The target is a type II toxin-antitoxin system VapC family toxin from bacteria.

Target sequence: MNRVVLLDTGIIGLITNPKRAPESLACNCWLQTLIKAGIRVILPEIADYEVRRELLRANKIKGIKRLDELANSIEYLAITTDAMRKAALFWAQARQQGQII

Starting binder sequence: NPFDIGTVVFDASLSPVDLLAAFLFVLYNFRRAERENPGMSLAEKRREWRRLVRIGAEFIERSKAEREARERQ

Computed backbone of the complex, before any changes:
Amino acid sequence: MNRVVLLDTGIIGLITNPKRAPESLACNCWLQTLIKAGIRVILPEIADYEVRRELLRANKIKGIKRLDELANSIEYLAITTDAMRKAALFWAQARQQGQII
Amino acid sequence: NPFDIGTVVFDASLSPVDLLAAFLFVLYNFRRAERENPGMSLAEKRREWRRLVRIGAEFIERSKAEREARERQ
């Protein structure tokens, strides 16, 4: 079974929170179970950007360090023009099918 | 699993372009849904997230099937 899990901004925010809130600890434990199970876990660049801009706005130096550590420890998926154009095609196709998008 | 919103599980055999495209589709449209419906409950958010992931996955599978069919010609 070959699975890959892409993490969105909200999840990354929990993982990078330096305070040991229960939800953040639980999220980090959940992440470790995926890694131990051999599941590929990916940090998409857009999620990095969205977390990073808020951390920079709020001057959260420890959070930035944890985000950098995460980006160096799991697979990173950079934005590309081809991916952006394909996402645009999916949106257009969904609208043509009458999906509420 | 309380972390289902904000995660997308795909087949690892998908190309990086397909993975990112499907992810961007889900993320962008979920953000639009949140802007247009700021009072969504957690249950409503989970339902919308799952719906968008299913649509993205279907487009990826269609794209893969079309490529494979063309390659057989």

All structures and effects on binding described here are computational predictions, not measurements.

## Variant 1: F25K

Problem: If F25K goes into the binder's first helix, is the modelled complex more or less stable?

Solution: Much less stable. F25 nestles among target F90, W91, A94 and I101, whereas lysine manages only a hydrogen bond to the I101 backbone. Placing a charge in this hydrophobic patch is probably costly, and shifts in packing elsewhere do not compensate. The starting design remains the parent, the best design so far and the basis for the next variant.

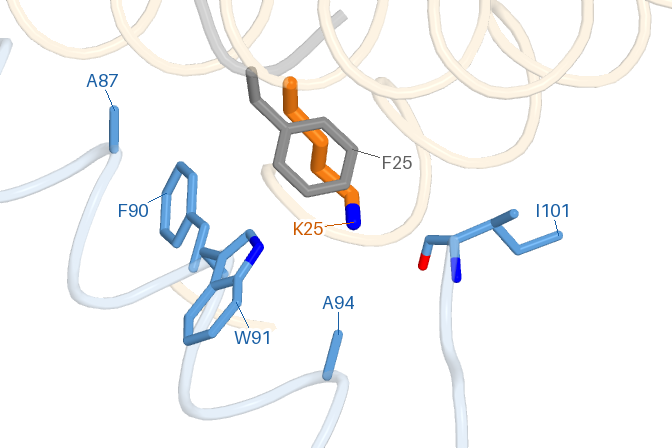
F25K near target A87, F90, W91, A94 and I101, with the old side chain gray, the new one orange and target residues blue. Here and below, any dashes link polar atoms that lie close in one sampled model; the description keeps to bonds found in a majority of the models.

## Variant 2: I60Y

Problem: What is I60Y, in the binder's second helix, likely to do to binding?

Solution: It is predicted to diminish it. I60 rests against target F90, but tyrosine only grazes that ring, and binder R32 loses its packing with target I101. Tyrosine may be too bulky to settle here. The parent keeps I60.

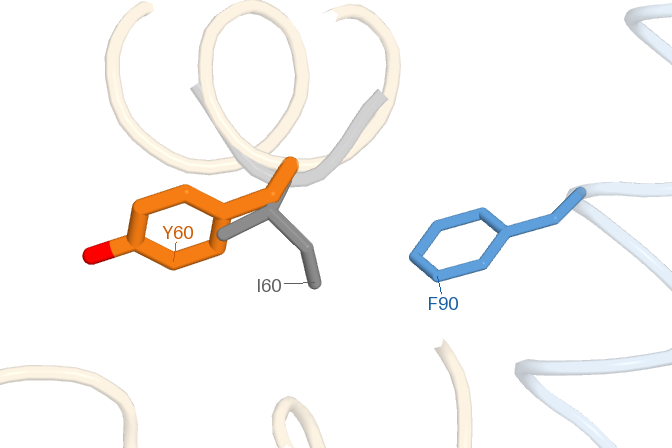
I60Y beside target F90.

## Variant 3: A12D

Problem: Is the predicted effect of A12D, in the loop after the binder's strand, on affinity positive, negative or null?

Solution: Null. Like alanine, aspartate lies against target N2 and R3 and hydrogen-bonds through its backbone to target N2 and R40. Despite the nearby arginines, its negative charge finds no salt bridge. The parent is unchanged.

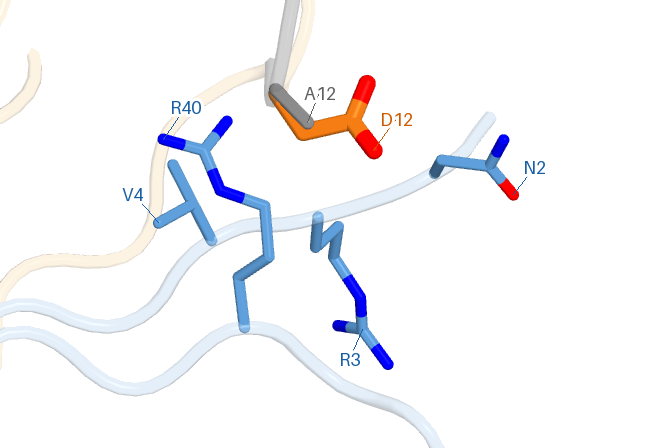
A12D with target N2, R3, V4 and R40.

## Variant 4: A12G

Problem: Is the A12G variant expected to bind the target worse?

Solution: No, about equally. Glycine gives up the packing on target N2 and R3 and the bond to R40, but preserves the backbone pairing with N2. Together with A12D, this suggests that the side chain contributes little. Alanine stays.

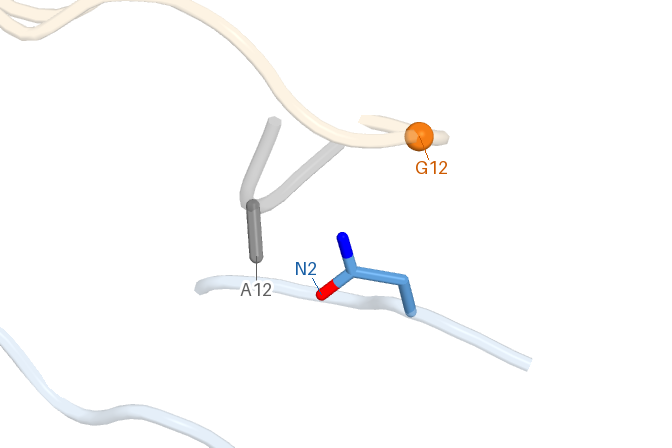
A12G beside target N2, with the old binder laid onto the new pose.

## Variant 5: L20V

Problem: Evaluate the effect of L20V, in the binder's first helix, on affinity.

Solution: No discernible effect is predicted. Leucine contacts target L77, I79 and A83. The shorter valine loses I79 but holds the others, while binder L19 picks up target L77, perhaps offsetting the loss. The substitution is not carried forward.

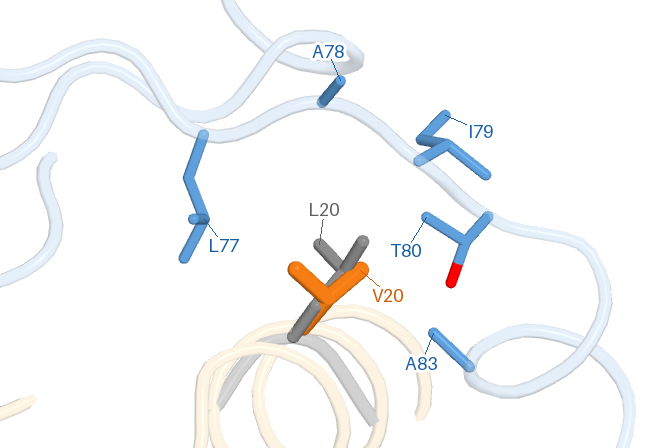
L20V with target L77, A78, I79, T80 and A83.

## Variant 6: L20W

Problem: Is the L20W variant predicted to be a stronger binder?

Solution: No, it is expected to bind about as well. Tryptophan keeps leucine's partners, extends to target P44, E45, I46 and A78, and hydrogen-bonds to the A78 backbone. However, binder L19, A21 and F23 each lose some packing, so gains and losses may cancel. Leucine stays.

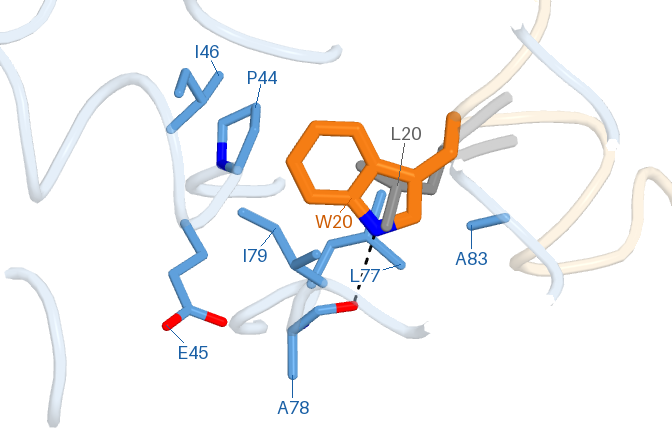
L20W among target P44, E45, I46, L77, A78, I79 and A83.

## Variant 7: R31N

Problem: With R31N in the binder's first helix, is the modelled complex more or less stable?

Solution: About equally stable. R31 forms salt bridges with target D8 and E50 and a hydrogen bond to T9, while asparagine makes no lasting contact. Possibly those bonds barely repay the cost of immobilizing arginine and stripping away its water. The parent retains R31.

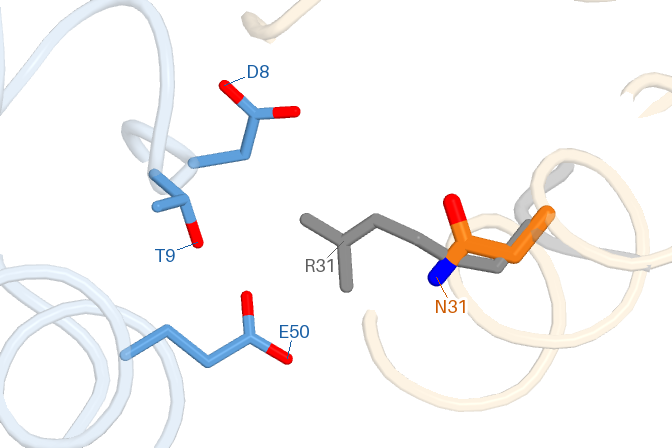
R31N with target D8, T9 and E50.

## Variant 8: F10L

Problem: What is F10L, in the binder's strand, likely to do to binding?

Solution: It is predicted to enhance it greatly. The contacts do not explain why: both residues pair backbone to backbone with target V4, and binder L24 even loses touch with target I46. Leucine may simply fit the available space better than a rigid ring. This variant becomes the parent.

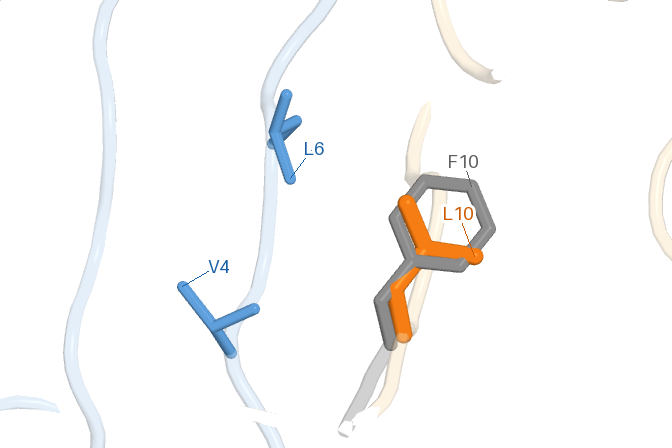
F10L beside target V4 and L6.

## Variant 9: L19R

Problem: Is the computed effect of L19R, in the binder's first helix, on affinity positive, negative or null?

Solution: Negative. In the parent, L19 covers target V4 and L6. Arginine trades this for a salt bridge with target E75, but also approaches the like-charged target R40, which loses its bond to the binder's A12 backbone. Repulsion and lost hydrophobic contact probably outweigh the bridge. L19 stays.

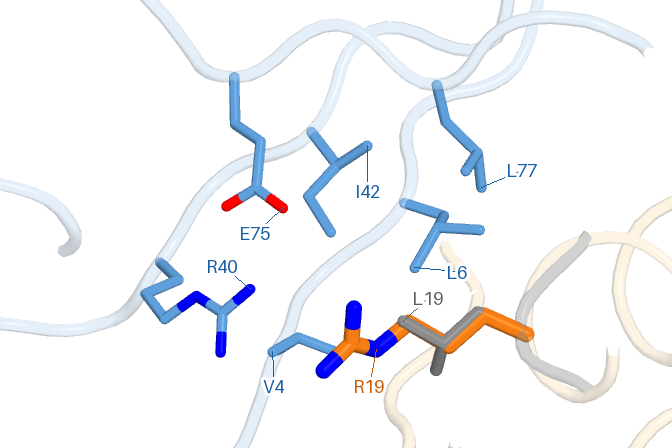
L19R with target V4, L6, R40, I42, E75 and L77.

## Variant 10: L27K

Problem: Is the variant with L27K in the first helix expected to bind the target worse?

Solution: No, better. Leucine only brushes target D8 and I46. Lysine packs against both, forms salt bridges with target D8 and E50, and hydrogen-bonds to T9. Its hydrocarbon stem and charged tip seem well matched to this site. Since R31N sheds similar polar bonds harmlessly, placement probably matters too. L27K joins F10L in the parent.

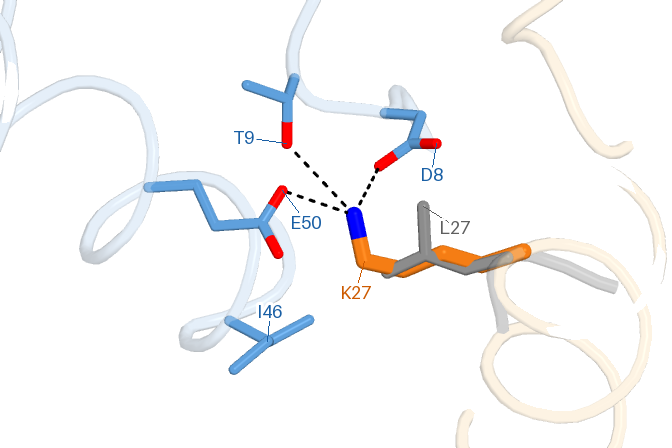
L27K among target D8, T9, I46 and E50.

## Variant 11: I60A

Problem: Evaluate the effect of I60A on the binder's affinity for the target.

Solution: Predicted affinity increases. Alanine still touches target F90. Binder S63 now also meets F90 and hydrogen-bonds to target K86, and binder V17 gains contact with K86. A small side chain may let the second helix sit closer, consistent with the setback from I60Y. The parent takes on I60A.

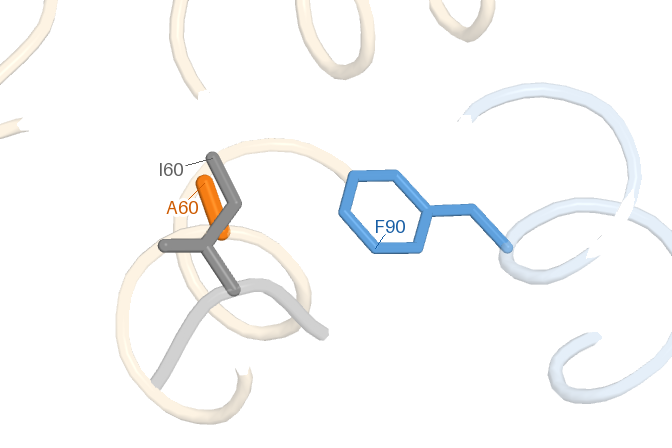
I60A beside target F90.

## Variant 12: F59L

Problem: Does F59L, in the second helix, make a stronger binder?

Solution: No, it is predicted to bind about as well. Phenylalanine spans target F90, Q93, A94 and Q97. Leucine reaches just F90 and Q93, which apparently suffices. The parent keeps F59.

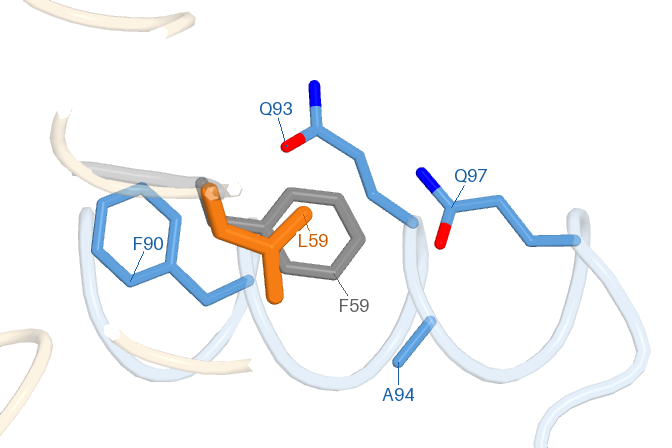
F59L with target F90, Q93, A94 and Q97.

## Variant 13: V17G

Problem: If V17G goes into the binder's first helix, is the modelled complex more or less stable?

Solution: About equally stable. Valine leans on target D82, A83 and K86, whereas glycine only skims A83 and K86. The hydrogen bond from binder S63 to target K86 also disappears, suggesting that this bond alone does not account for the gain from I60A. Valine stays.

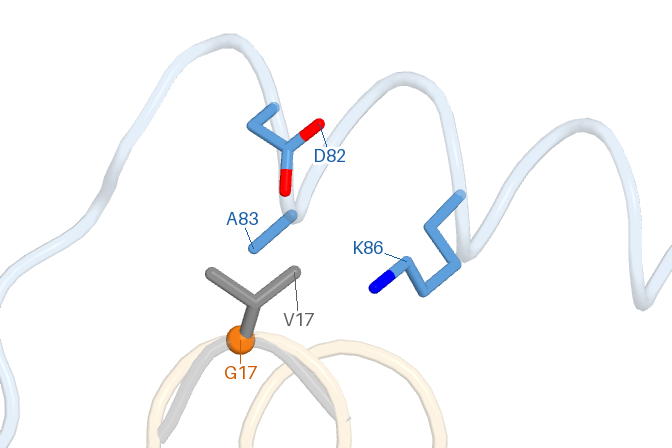
V17G with target D82, A83 and K86.

## Variant 14: N1S

Problem: What is N1S, at the binder's N-terminus, likely to do to binding?

Solution: Likely nothing, according to the prediction. Asparagine hardly reaches target W30, while serine hydrogen-bonds to it. Chain ends tend to be mobile and wet, so such a bond may be worth little. The parent is unchanged.

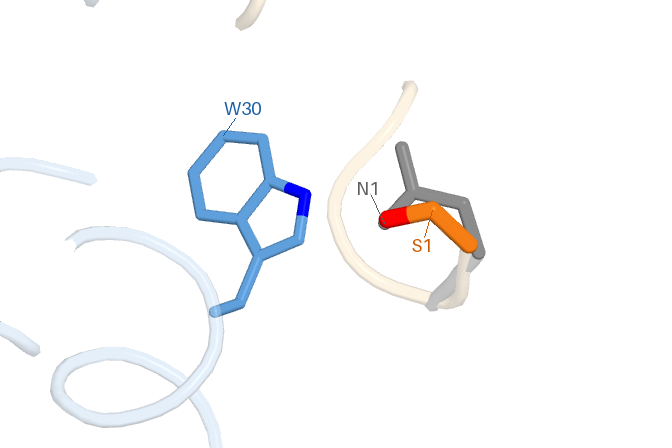
N1S beside target W30.

## Variant 15: A22K

Problem: Is the predicted effect of A22K, in the binder's first helix, on affinity positive, negative or null?

Solution: Negative. Neither residue makes more than glancing contact with target F90, so the cause may be indirect. Binder L19 parts from target V4 and binder S63 loses its bond to target K86, although binder F23 gains target I46. The long, charged lysine may disturb how the helices sit. A22 stays.

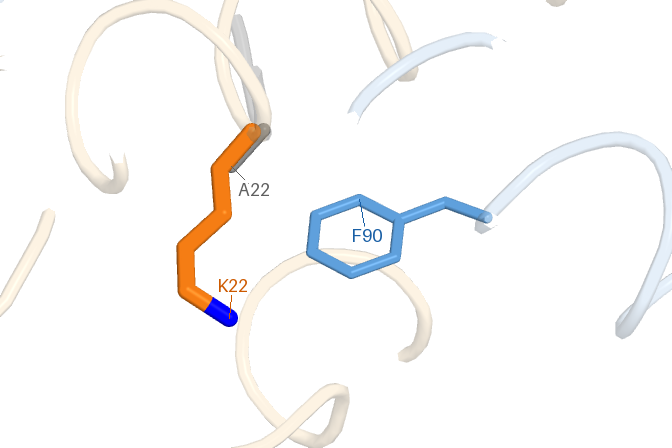
A22K beside target F90.

## Variant 16: V9K

Problem: Is the variant with V9K in the strand expected to bind the target worse?

Solution: No, about equally. Both side chains lie against target R3. Lysine brings a like charge near that arginine, but solvent may soften the repulsion. The parent keeps V9.

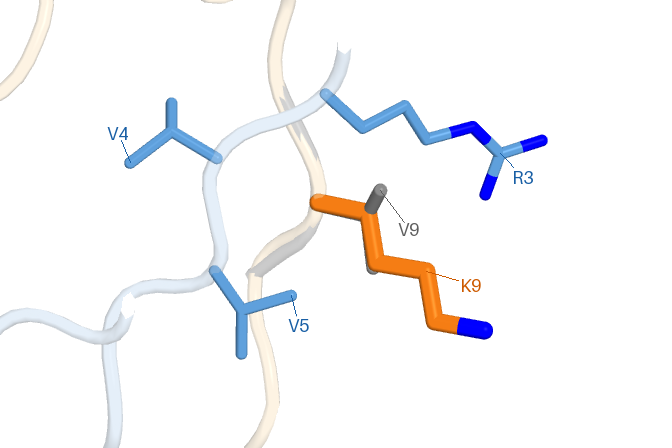
V9K with target R3, V4 and V5.

## What the target wants

The best design carries F10L, L27K and I60A, and is predicted to bind far better than the start, with a confidently modelled interface.

Final sequence: NPFDIGTVVLDASLSPVDLLAAFLFVKYNFRRAERENPGMSLAEKRREWRRLVRIGAEFAERSKAEREARERQ

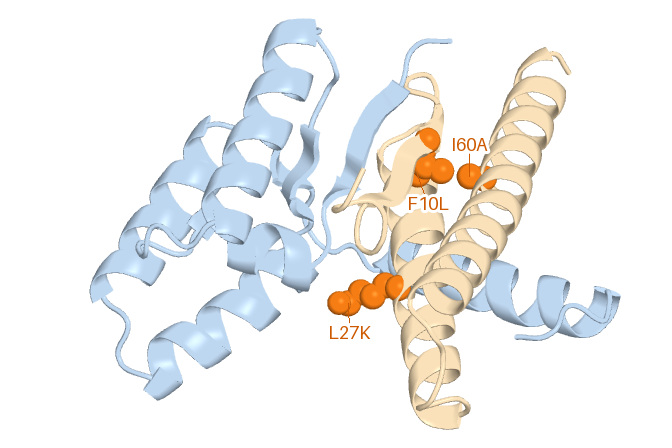
The final complex, with the target pale blue, the binder pale orange and side chains that differ from the start as orange spheres.

The predictions favor a binder whose backbone at G6, V8, L10 and A12 pairs with target D8, L6, V4 and N2, with leucine much preferred to phenylalanine at position 10. They favor hydrophobic side chains at binder position 25, facing target F90, W91, A94 and I101, and at 19, facing target V4 and L6. Lysine suits binder position 27, beside the target's acidic D8 and E50, and a small residue suits 60, against target F90. Binder F3 and F23 also pack broadly, though no variant tests them.

Binder positions 1, 9, 12, 17, 20, 31 and 59 tolerate the substitutions tried, so adding or removing a contact need not change predicted affinity. The predictions argue against a positive charge at 19 or 25, lysine at 22, and a bulky aromatic such as tyrosine at 60.